Substitutions in a nanobody against a DUF6985 protein

The target is a DUF6985 domain-containing protein from Bacteroidota.

Target: MTKEEIISKGIFIEDRFNVNYSEFKIELYLDFFRTNNEILFSNLTSLDSEPQMTVLTEIVNELISFDKKNEEWIKDKSWEHFKICVKNTSYGMVDDDGFENEKEANIAHFKIYNKEDSYNALKLKLIMVDLDFTEFRYINLIFKCPWDEEHGIWIGVKNGILESVN

Starting nanobody, numbered sequentially: QVQLVESGGGLVQPGGSLRLSCAASGFYFRYYRSSWVRQAPGEGFEWVSSINFNGRTQDGDSAKGRFTTSRDDAKNTLYLQMSNLQPEDTGVYYCATKYYDVGTGWKYSWGQGTQVTVSS

The structures and changes in binding described here are all predicted, not measured.

The first candidate puts leucine in place of the nanobody's Tyr28 in CDR1, with serine in place of Asn52 and phenylalanine in place of Asn54 in CDR2. The starting design cannot be placed reliably on the target, so its contacts are unknown. Do these substitutions help, hurt or make no difference? They are predicted to help, and this becomes the template, the best design so far, on which later candidates are built. Ser52 hydrogen-bonds to the target's Asp130 and Asp132, Phe54 lies against its Asp130, Phe133, Phe136 and Tyr138, and Leu28 makes no lasting contact. Hydroxyls suit carboxylates and rings suit aromatic patches, but the credit cannot be divided.

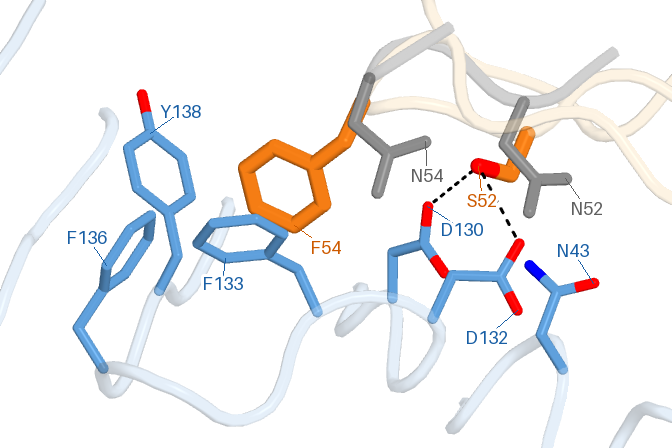
Ser52 and Phe54 near the target's Asp130, Asp132 and Phe133, with old side chains gray, new ones orange and target residues blue. In every panel, a dashed line is a polar contact in that particular model; the text counts only contacts that most of the models share.

In CDR1, Tyr31 and Tyr32 rest on the target's Trp154, and Tyr31 hydrogen-bonds to its Asn166. How would phenylalanine in place of Tyr31 and lysine in place of Tyr32 change the interaction? They would be expected to weaken it. The binding position becomes uncertain, perhaps through losing a hydroxyl, a ring against Trp154, or both.

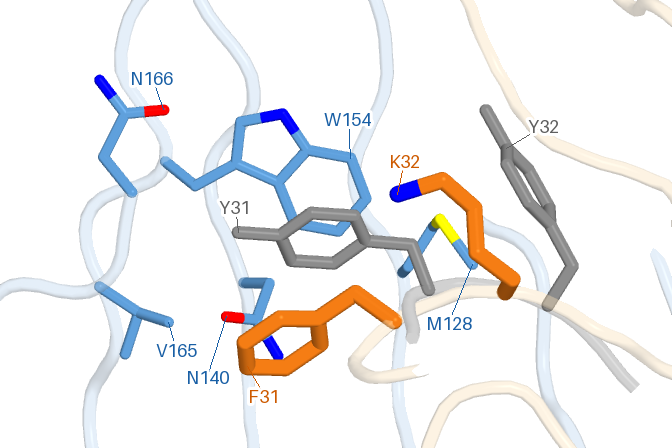
Phe31 and Lys32 with the target's Met128, Trp154 and Asn166.

Can a candidate with asparagine in place of Arg33, tyrosine in place of Phe54 and arginine in place of Tyr108 out-bind the template? Arg33 in CDR1 forms a salt bridge with the target's Asp15 and a hydrogen bond with its Asn43. Phe54 covers the aromatic patch, and Tyr108 in CDR3 lies against the target's Arg16, bonding to its backbone. No, it falls short in the prediction. No dependable complex emerges. Repulsion between Arg108 and Arg16 is one possible cause.

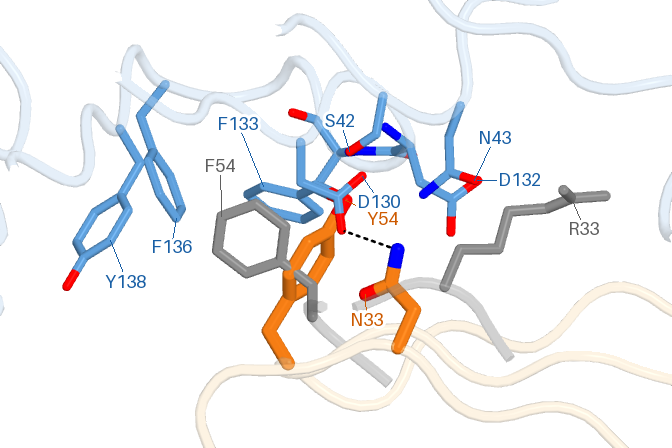
Tyr54 and Asn33 with the target's Asn43, Phe133 and Tyr138.

How does phenylalanine in place of Tyr31 rate alongside asparagine in place of Phe54? The old residues touch the target's Trp154 and Asn166, and its aromatic patch, respectively. The pair is predicted to hurt. The nanobody's placement is again unclear, and either the missing hydroxyl or a polar amide facing aromatic rings could contribute.

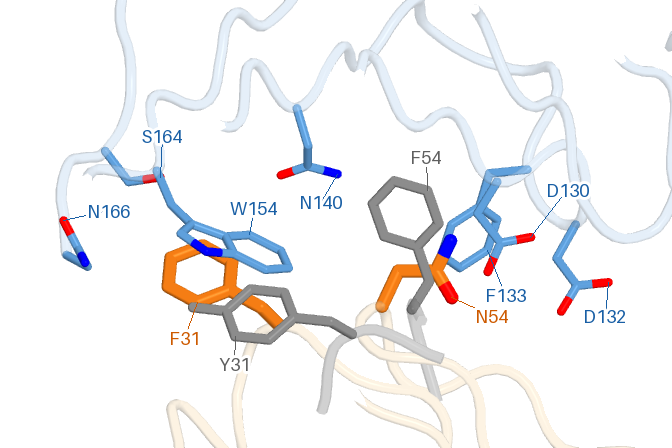
Phe31 and Asn54 with the target's Phe133, Trp154 and Asn166.

What would phenylalanine in place of Tyr31 do together with tryptophan in place of both Phe53 and Tyr100? Besides Tyr31's contacts, Phe53 in CDR2 meets the target's Asp130 and Tyr138, while Tyr100 in CDR3 lies on its Lys125 and Leu126 and bonds to the Lys125 backbone. They would weaken modelled binding. No convincing arrangement remains. The larger rings may crowd their sites, though Phe31 is also a suspect.

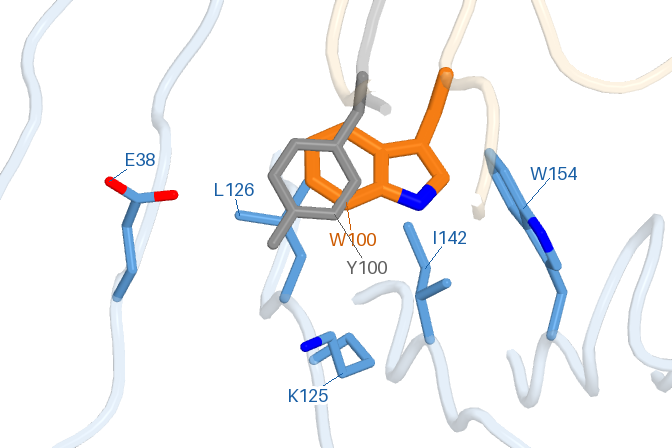
Trp100 with the target's Lys125, Leu126 and Ile142.

Can glutamate in place of Tyr100 alone, at the target's Lys125 and Leu126, beat the template? No, its predicted binding falls far short. The complex is no longer well defined. Despite the nearby lysine, this site seems to want a ring against nonpolar surface rather than a charge.

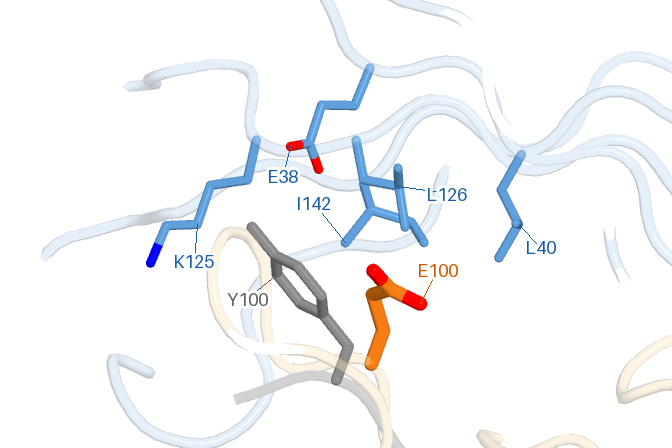
Glu100 with the target's Glu38, Lys125 and Leu126.

Do serine in place of Arg56 and glycine in place of Tyr100 help or hurt? Arg56 in CDR2 touches the target's Asp132 and Phe133, bonding to the Asp132 backbone, and Tyr100 covers Lys125 and Leu126. They are predicted to hurt badly. The nanobody finds no clear position. Losing the Tyr100 ring again is a plausible cause, but Ser56 may share the blame.

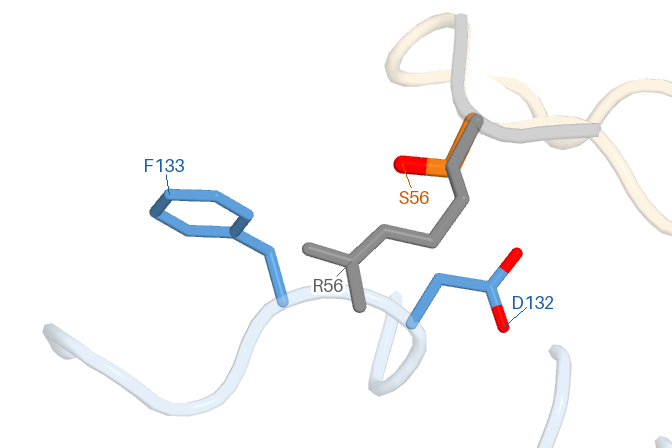
Ser56 near the target's Asp132 and Phe133, with the variant overlaid on the earlier design's pose.

How would proline in place of Arg33, the partner of the target's Asp15 and Asn43, affect the interaction? It would be expected to weaken it. The docking becomes doubtful, possibly because proline cannot donate a hydrogen bond and constrains the backbone.

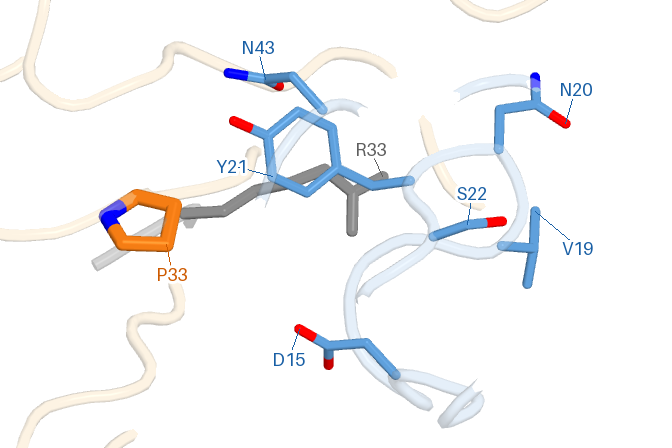
Pro33 with the target's Asp15, Tyr21 and Asn43.

Can histidine in place of Tyr108, which rests on the target's Arg16, outdo the template? No, the prediction is roughly a tie, and the template stays. His108 has no persistent contact, the bridge from Arg33 to the target's Asp15 disappears, and Ala96 leaves the target's Phe17. These contacts may be dispensable, as their loss costs so little.

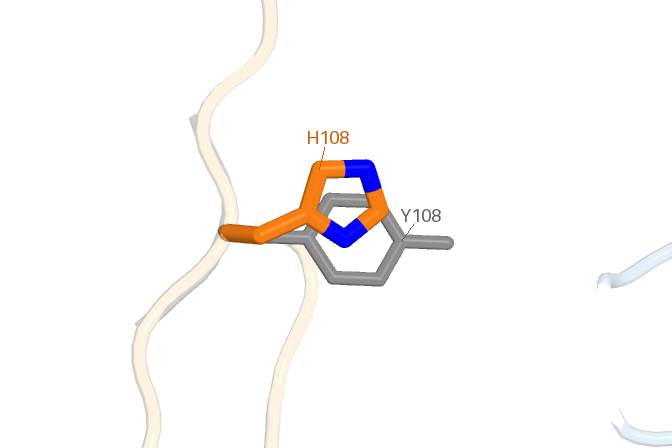
His108, with the old binder overlaid on the new pose and no target residue close enough to draw.

How do asparagine in place of Ser52 and glutamate in place of Lys98 rate? Ser52 bonds to the target's Asp130 and Asp132, and Lys98 in CDR3 forms a salt bridge with its Glu23. They hurt, by prediction. No trustworthy placement results. Glu98 would face a like charge, and Asn52 may fit less well than a small hydroxyl side chain.

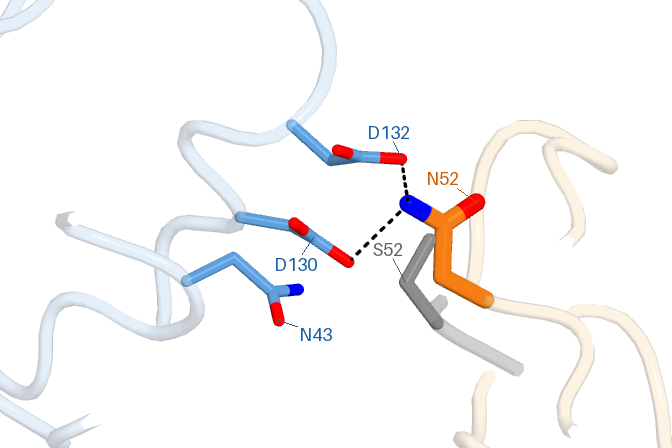
Asn52 with the target's Asn43, Asp130 and Asp132.

What would alanine in place of Phe54 do, given that the ring touches the target's Asp130, Phe133, Phe136 and Tyr138? It likely wouldn't change predicted binding, so Phe54 stays. Ala54 keeps only the Phe133 contact, Leu28 reaches the target's Trp154, and Arg33 loses its salt bridge. A small nonpolar group apparently suffices, so the ring's coverage need not explain the first candidate's gain.

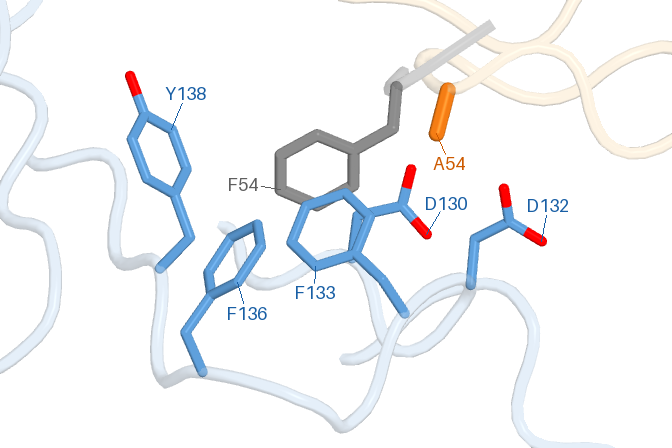
Ala54 with the target's Phe133, Phe136 and Tyr138.

Can tryptophan in place of Tyr108, beside the target's Arg16, out-bind the template? No, it is computed to fall short. Its position on the target is unresolved. Since the smaller histidine is tolerated, bulk may be the problem.

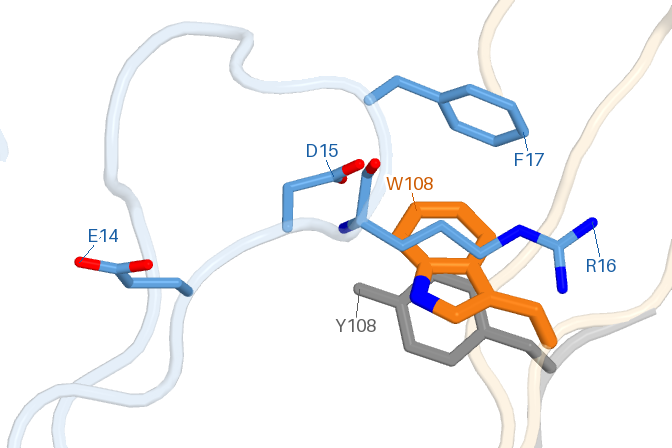
Trp108 near the target's Asp15, Arg16 and Phe17, with the variant overlaid on the earlier design's pose.

Do arginine in place of Lys98 and glutamate in place of Tyr108 help or hurt? The old residues meet the target's Glu23 and Arg16, respectively. They are predicted to help, and both enter the template. Arg98 keeps the Glu23 salt bridge, Glu108 forms one with Arg16, and the nanobody's Gln58 settles against the target's Tyr21. Complementary charges are a likely reason, although neither substitution is tested alone.

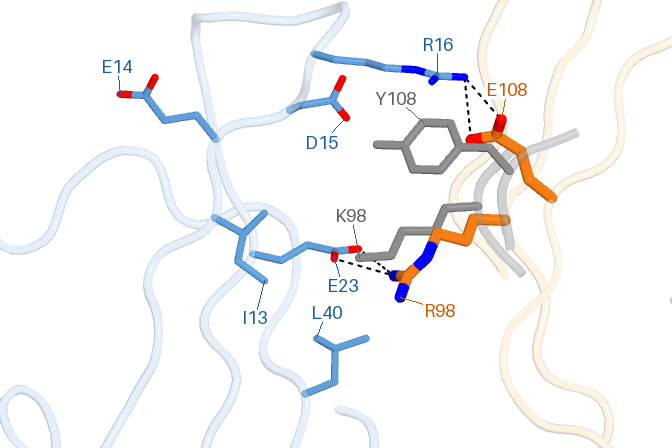
Glu108 and Arg98 with the target's Arg16 and Glu23.

How would threonine in place of both Arg33 and Ser52 change the interaction? In this template, Arg33 bridges to the target's Asp15 and lies against and bonds to its Tyr21, while Ser52 bonds to its Asp130 and Asp132. They would strengthen modelled binding, and both are carried forward. Thr33 and Gln58 hydrogen-bond to the target's Asn43. Thr52 holds on to Asp132, though Arg56 loses its bond to that residue's backbone. Compact hydroxyl side chains may suit these polar sites, and the Asp15 bridge again looks optional.

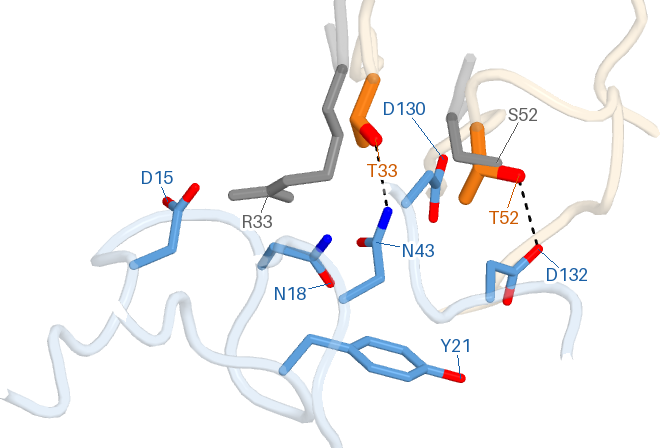
Thr33 and Thr52 with the target's Asp15, Asn43 and Asp132.

Can alanine in place of Tyr31, with glutamine in place of Ser50, beat the template? Tyr31 touches the target's Trp154 and Asn166, while Ser50 in CDR2 has no regular partner. No, predicted binding falls short. Ala31 still meets Trp154 but loses Asn166. Gln50 bonds to the target's Asn18 and Asn43, and Gln58 switches from Asn43 to Tyr21. The new bonds may not repay the lost tyrosine, or may disturb a better arrangement.

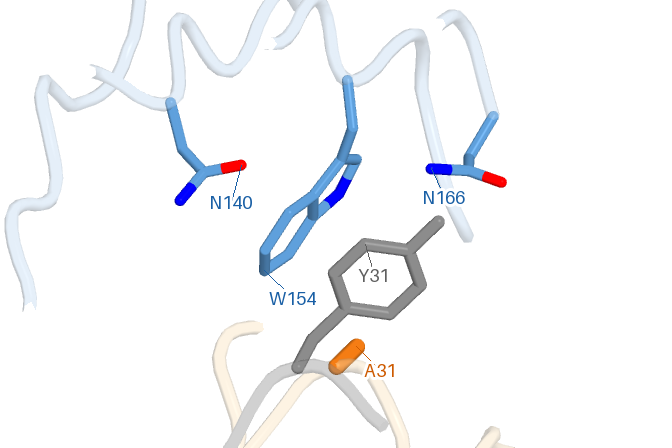
Ala31 with the target's Asn140, Trp154 and Asn166.

How does asparagine in place of Gly103 rate, where CDR3 only grazes the target's Glu149? It is predicted to help, and it joins the template. Asn103 hydrogen-bonds to the target's Lys144 and the backbone of its Glu149, probably anchoring the loop with an amide that can both donate and accept. Meanwhile Val102 leaves the target's Gly152 and Tyr31 leaves Asn166, so that tyrosine's hydrogen bond seems not to be essential.

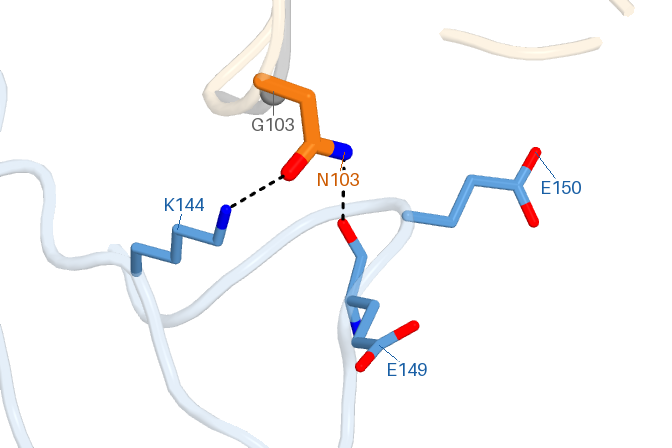
Asn103 with the target's Lys144, Glu149 and Glu150.

This last template is the best design overall, with a confidently modelled interface and far better predicted binding than the start. It carries Leu28, Thr33, Thr52, Phe54, Arg98, Asn103 and Glu108.

Final nanobody: QVQLVESGGGLVQPGGSLRLSCAASGFLFRYYTSSWVRQAPGEGFEWVSSITFFGRTQDGDSAKGRFTTSRDDAKNTLYLQMSNLQPEDTGVYYCATRYYDVNTGWKESWGQGTQVTVSS

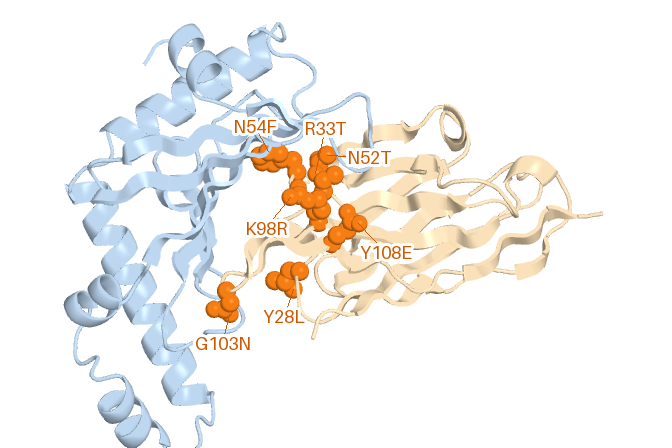
The whole final complex, with the target pale blue, the nanobody pale orange and side chains that differ from the start as orange spheres.

Against this target, the predictions favor aromatic residues over its nonpolar surface: nanobody Tyr100 on Lys125, Leu126 and Ile142, and Tyr31 and Tyr32 on Trp154. Phe53 meets the target's Tyr138, and position 54 accepts phenylalanine or alanine beside its Phe133. The nanobody's Trp106 covers the target's Leu40, Leu126 and Met128, while framework Val37, Trp47 and Trp110 surround its Phe17, though these positions go untested.

At the polar sites, the predictions favor a positive residue at 98 facing the target's Glu23, a negative one at 108 facing Arg16, small hydroxyl side chains at 33 and 52 for Asn43 and Asp132, and asparagine at 103 for Lys144 and Glu149. They argue most clearly against glutamate at 100, proline at 33 and tryptophan at 108. With less certainty, because the substitutions come in combination, they also discourage other replacements of Tyr100 or Tyr31, and like charges facing each other.